# Fitting an antibody to the helical face of ribonuclease VapC

A binder for this site on the bacterial ribonuclease VapC faces a surface of mixed chemistry. Leucines, phenylalanines, prolines and a tryptophan lie close to arginine and glutamine. Covering the oily groups releases water, but any polar group buried along with them needs a new hydrogen-bond partner.

The target sequence: MKYLLDTNIVAYIIKKRPLEVLHKLQSLDWTEIAISSIVVAELWYGVEKSQLKEQNKTALEAFLRPFTVLDFDTQAAEAYASIRADLESKGKIIGANDLLISAHALSHGLILVTNNTKEFDRVGGLQIENWITNE

The starting antibody Fv: VH: QVQLQESGPGLVKPSQTLSLTCSFSGFSLSTEKVGVGWIRQPSGKGLEWLAHILWNDKKYYNPSLKSRLTISKDTSKNQVSLKITSVTAADTAVYFCAHLDYRFGALDYWGQGTLVTVSS VL: DIQMTQSTSSLSASVGDRVTITCRASQSILYYLNWYQQKPGKAVKLLIYYALFLHSGVPSRFSGSGSGTDYTLTISSLQQEDFATYFCQQGFIDSLTFGQGTKLEIK

All structures and effects on binding here come from computer prediction, not measurement. Antibody residues carry the label VH (heavy chain) or VL (light chain) and are numbered sequentially along each chain. Residues without a label belong to VapC.

## 1. VH G105R and VL F92M

In terms of predicted binding, VH G105R with VL F92M makes the antibody far inferior to the starting design, our first incumbent. VH Gly105 in CDR-H3 only grazes Arg65, while VL Phe92 in CDR-L3 rests against Ala62 and hydrogen-bonds to Arg65 through its backbone. The variant cannot be placed reliably on the target. A new arginine beside Arg65 could bring crowding and repulsion, but the lost aromatic ring may matter too.

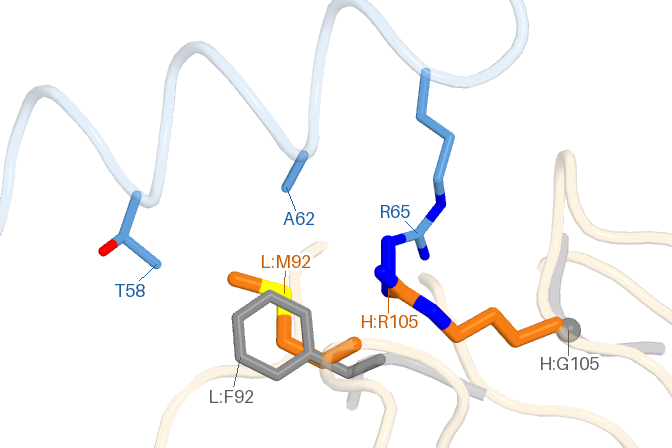
VL F92M and VH G105R near Thr58, Ala62 and Arg65, with old side chains in gray, new ones in orange and target residues in blue. Only one of the repeated predictions is pictured each time, with dashes for its possible hydrogen bonds; the description keeps to bonds found in a majority of the models.

## 2. VL F53R

The predicted effect of VL F53R on binding is roughly neutral. VL Phe53 in CDR-L2 lies against Leu25, Gln26 and Trp30. Arginine keeps the Gln26 contact and trades the others for hydrogen bonds to the backbone of Gln26 and Leu28. These bonds, with some new packing elsewhere, may offset the lost nonpolar contact. The incumbent stays.

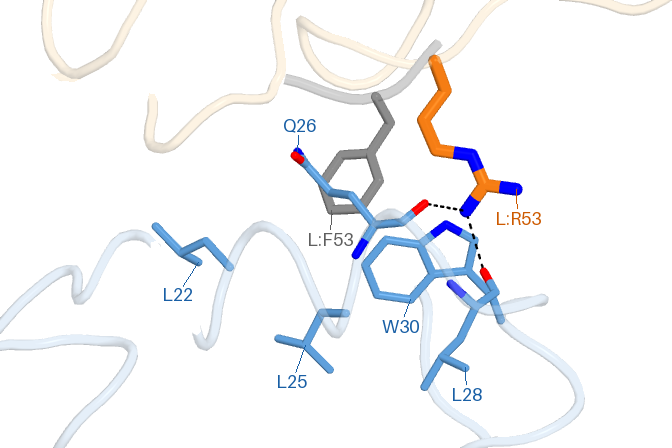
VL F53R with target residues Leu25, Gln26, Leu28 and Trp30.

## 3. VL Y31D and VL Y32D

Against the incumbent, VL Y31D with VL Y32D is predicted to leave a much poorer binder. In CDR-L1, VL Tyr31 leans on Arg17, and VL Tyr32 touches Ala62 and Arg65 while hydrogen-bonding to the Ala62 backbone. No dependable complex emerges with the aspartates. Although acids might seem suited to nearby arginines, these short, strongly hydrated side chains probably cannot replace the rings' packing.

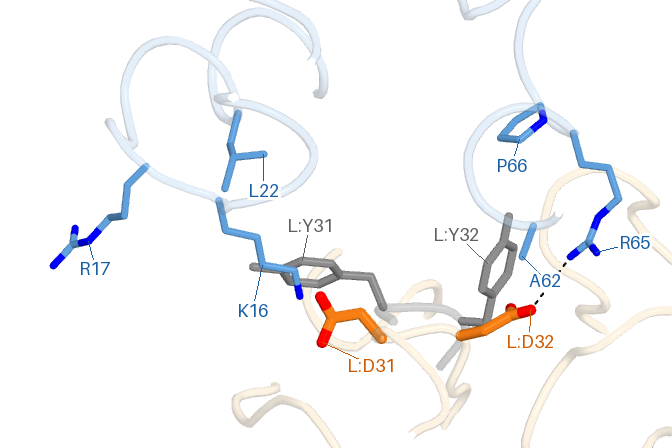
VL Y31D and VL Y32D with target residues Arg17, Ala62 and Arg65.

## 4. VL Y32K and VL L52Y

The antibody with VL Y32K and VL L52Y is expected to underperform the incumbent badly. Lysine puts a positive charge where VL Tyr32 meets Ala62 and Arg65, and tyrosine adds bulk where VL Leu52 in CDR-L2 meets Leu22. Either could be disruptive, and the modelled arrangement is too uncertain to show new contacts.

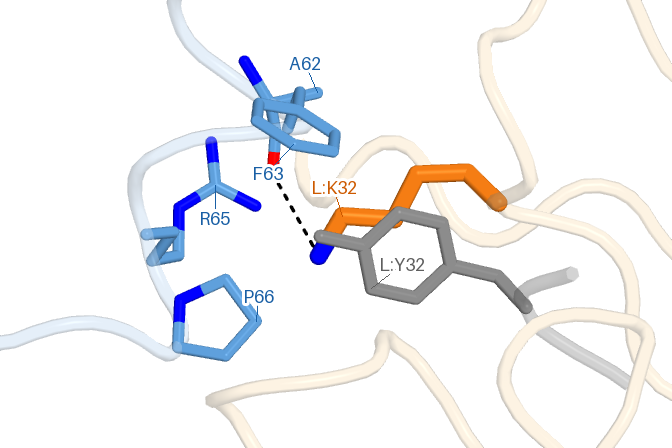
VL Y32K with target residues Ala62, Phe63, Arg65 and Pro66.

## 5. VL L54H and VL I93N

The antibody is modified through VL L54H and VL I93N, and its predicted affinity rises. VL Leu54 in CDR-L2 just brushes Gln26, and histidine there makes no lasting contact. Neither does the old or new residue at VL 93 in CDR-L3. Nearby, the backbone of VL Leu52 gains a hydrogen bond to Gln26, suggesting an indirect effect on loop shape that cannot be assigned to either substitution. Both are carried forward.

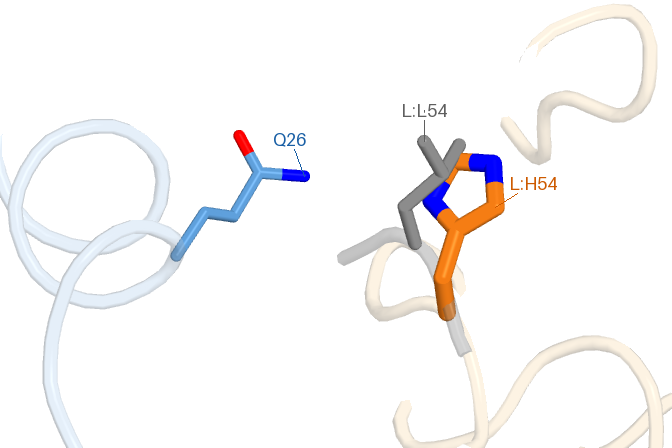
VL L54H with target residue Gln26.

## 6. VL G91A

For binding VapC, VL G91A is predicted to make the antibody inferior to the new incumbent. Glycine and alanine at this CDR-L3 position both hydrogen-bond to Arg65 through the backbone. Elsewhere, VL Phe92 picks up Thr58 and VL Tyr50 loses Pro66. The added methyl group may nudge the surrounding loops out of their preferred fit.

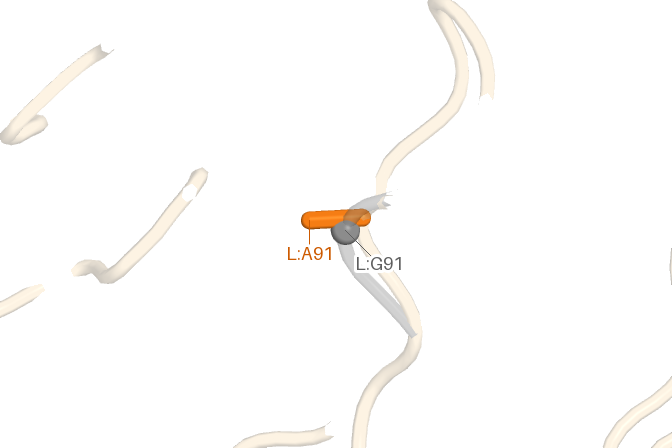
VL G91A, with the old binder overlaid on the new pose and no target residue near enough to draw.

## 7. VH R103S and VL Y32W

The computed effect of VH R103S with VL Y32W on binding is negative. Serine preserves the contact that VH Arg103 in CDR-H3 makes with Pro66 and adds hydrogen bonding to Arg65. VL Trp32 keeps Ala62 and reaches Phe63, but gives up the tyrosine's hydrogen bond and Arg65 contact. Despite other packing gains, VL Tyr50 loses Pro66 and VL Phe53 loses Leu25. The new contacts apparently fail to repay the losses, and either substitution could be responsible.

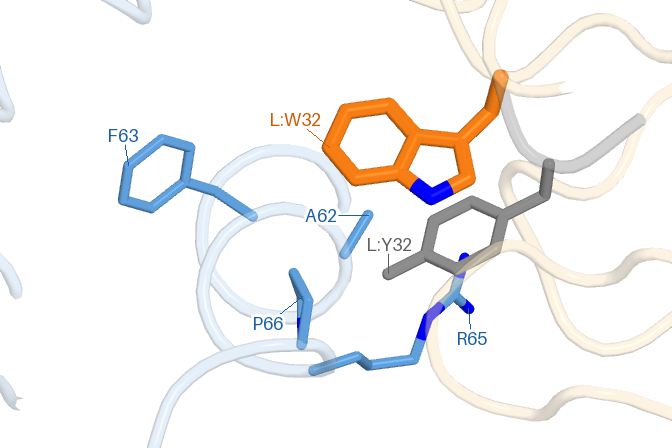
VL Y32W with target residues Ala62, Phe63, Arg65 and Pro66.

## 8. VL F53K

Compared with the incumbent, VL F53K is predicted to give a far poorer binder. Lysine bonds to the backbone of Gln26 and Leu28 and still touches Gln26 and Trp30, but the ring's contact with Leu25 disappears, as does that of VL Tyr50 with Pro66. Arginine makes similar bonds at no evident cost in round 2, albeit in an earlier background, so charge alone is an unlikely cause. Its flat guanidinium group may imitate a ring better than lysine can.

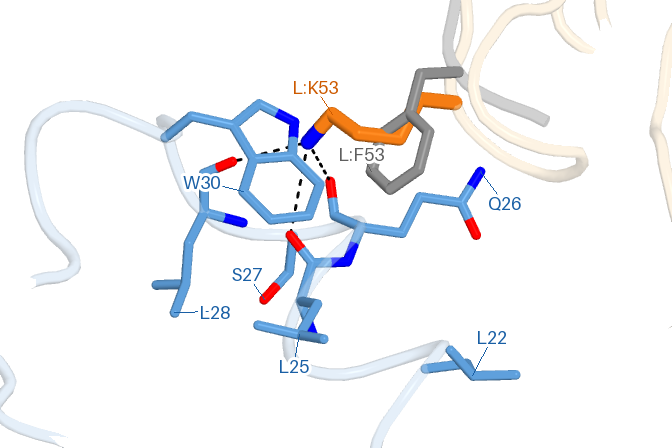
VL F53K with target residues Leu25, Gln26, Leu28 and Trp30.

## 9. VH R103I

The antibody with VH R103I falls far short of the incumbent in modelled binding. Isoleucine touches Pro66 just as arginine does, but the backbone of VH Tyr102 loses its hydrogen bond to Arg65, and VL Tyr50 parts from Pro66. A side chain that branches so near the backbone may distort CDR-H3.

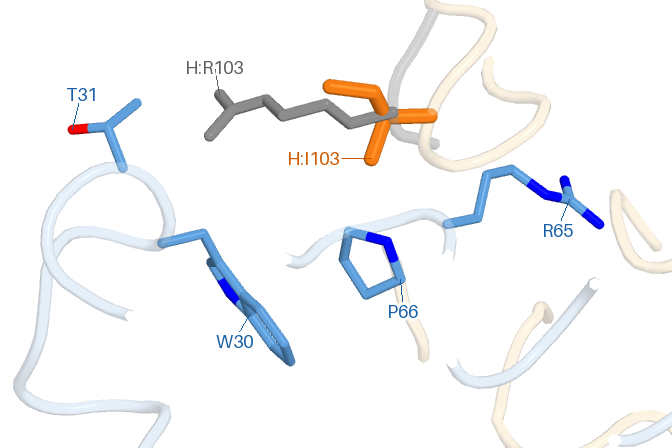
VH R103I with target residues Trp30, Thr31, Arg65 and Pro66.

## 10. VH R103V and VL G91D

With VH R103V and VL G91D introduced, predicted affinity falls steeply. The original residues engage Pro66 and Arg65 respectively, and the variant yields no trustworthy bound structure. Valine shares isoleucine's branching and aspartate is larger than alanine, so the problems suspected in rounds 9 and 6 could both apply.

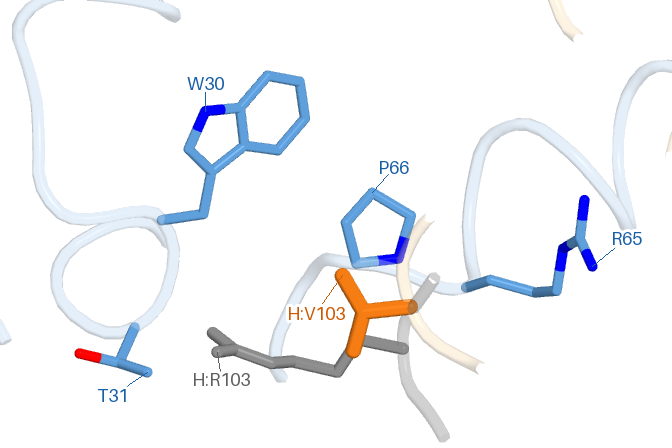
VH R103V with target residues Trp30, Thr31, Arg65 and Pro66.

## 11. VL Y31R

In terms of expected binding, VL Y31R makes the antibody greatly inferior to the incumbent. VL Tyr31 has no persistent contact in this background, and arginine merely skims Arg17 and Leu19. Yet the antibody shifts on the target. VL Tyr49 gains a hydrogen bond to Gln26, while VH Phe104 loses Pro66, VL Tyr32 loses Arg65 and VL Tyr50 loses Trp30. Repulsion from Arg17 is a plausible trigger.

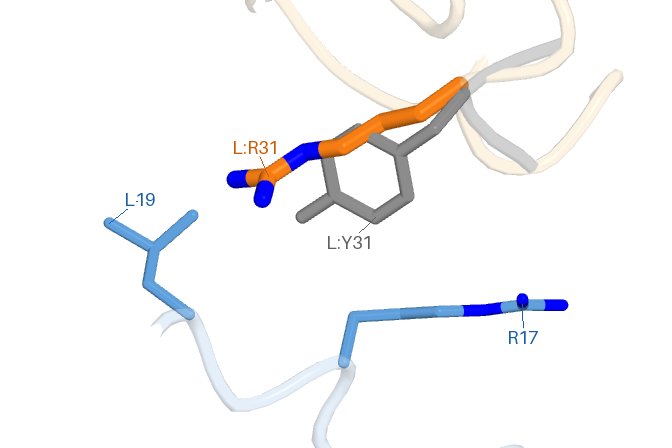
VL Y31R with target residues Arg17 and Leu19, the old binder overlaid on the new pose.

## 12. VL Y50V

The predicted effect of VL Y50V on binding is positive. Tyrosine at this CDR-L2 position spans Trp30 and Pro66, whereas valine sits against Leu22 and Trp30. VL Leu30 now reaches Phe63, VL Tyr31 meets Pro18 and VH Tyr102 settles against Arg65, although VL Tyr32 leaves that arginine. A compact nonpolar side chain may let neighboring loops fit more closely, and the Pro66 contact lost in several earlier rounds seems dispensable here. Valine joins the incumbent.

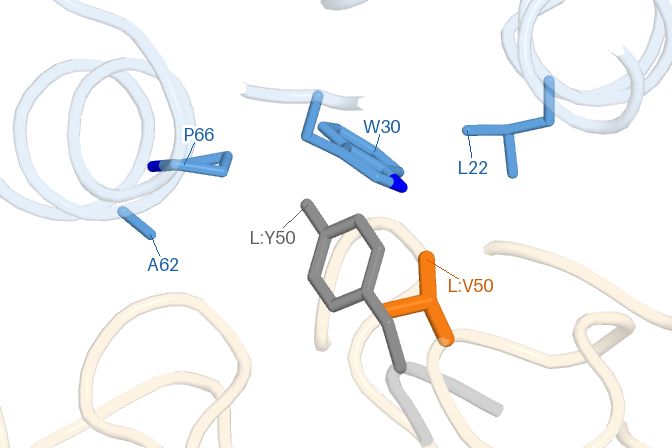
VL Y50V with target residues Leu22, Trp30, Ala62 and Pro66.

## 13. VL G91A

Against the updated incumbent, VL G91A is predicted to leave a much weaker binder. The backbone bond to Arg65 survives, but the antibody moves. VL Tyr31 and VL Tyr32 come to touch Arg17, and the newly gained contacts with Phe63, Pro18 and Leu22 vanish. The penalty exceeds that of round 6, perhaps because this fit leaves less room for a methyl group.

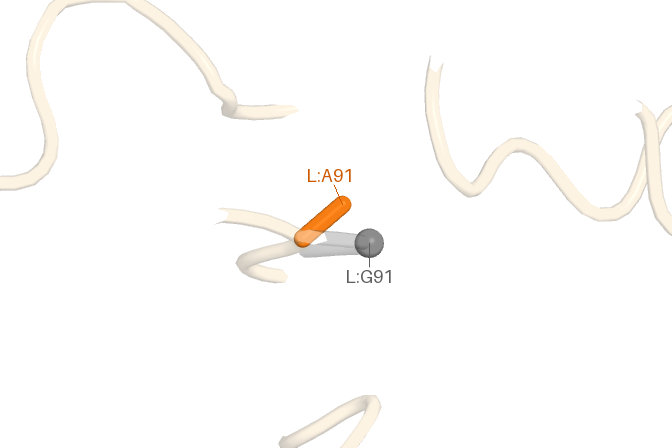
VL G91A, with no target residue near enough to draw.

## 14. VL Y32F

The antibody with VL Y32F is predicted to outbind the incumbent. Removing the hydroxyl sacrifices the hydrogen bond to the Ala62 backbone, but the ring now nestles against Phe63 and Pro66 as well as Ala62. VH Lys33 gains a hydrogen bond to the Arg65 backbone, and VH Arg103 also comes against Arg65. This largely nonpolar patch seems to prefer a plain ring, and the substitution is kept.

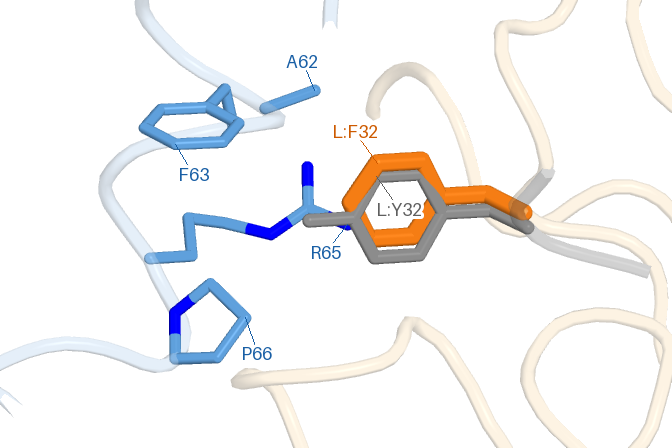
VL Y32F with target residues Ala62, Phe63, Arg65 and Pro66.

## What VapC wants from a binder

The best design overall combines VL Y32F, VL Y50V, VL L54H and VL I93N, and is predicted to bind far better than the start, with a confidently modelled interface.

Its sequence: VH: QVQLQESGPGLVKPSQTLSLTCSFSGFSLSTEKVGVGWIRQPSGKGLEWLAHILWNDKKYYNPSLKSRLTISKDTSKNQVSLKITSVTAADTAVYFCAHLDYRFGALDYWGQGTLVTVSS VL: DIQMTQSTSSLSASVGDRVTITCRASQSILYFLNWYQQKPGKAVKLLIYVALFHHSGVPSRFSGSGSGTDYTLTISSLQQEDFATYFCQQGFNDSLTFGQGTKLEIK

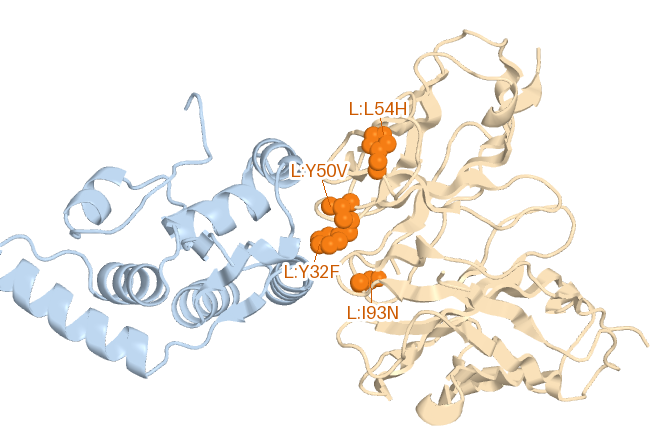
The final complex, with VapC in pale blue, the antibody in pale orange and the changed side chains as orange spheres.

The predictions favor nonpolar side chains of well-matched size. VL Phe32 covers Ala62, Phe63 and Pro66, and VH Phe104 bridges Trp30 and Pro66. VL Val50, VL Leu52 and VL Phe53 share the patch from Leu22 to Trp30. Around Arg65, the favored hydrogen bonds involve backbone: that of VH Tyr102, VL Gly91 and VL Phe92, and the arginine's own, which meets VH Lys33. VL His54 and VL Asn93 are favored as a pair, without lasting contacts of their own.

The predictions also favor keeping glycine at VL 91 and arginine at VH 103, where isoleucine fares badly. They argue against arginine at VL 31 and lysine at VL 53, although arginine is tolerated at the latter. Charged residues at VL 32 and arginine at VH 105 also look best avoided, though that evidence comes only from paired substitutions.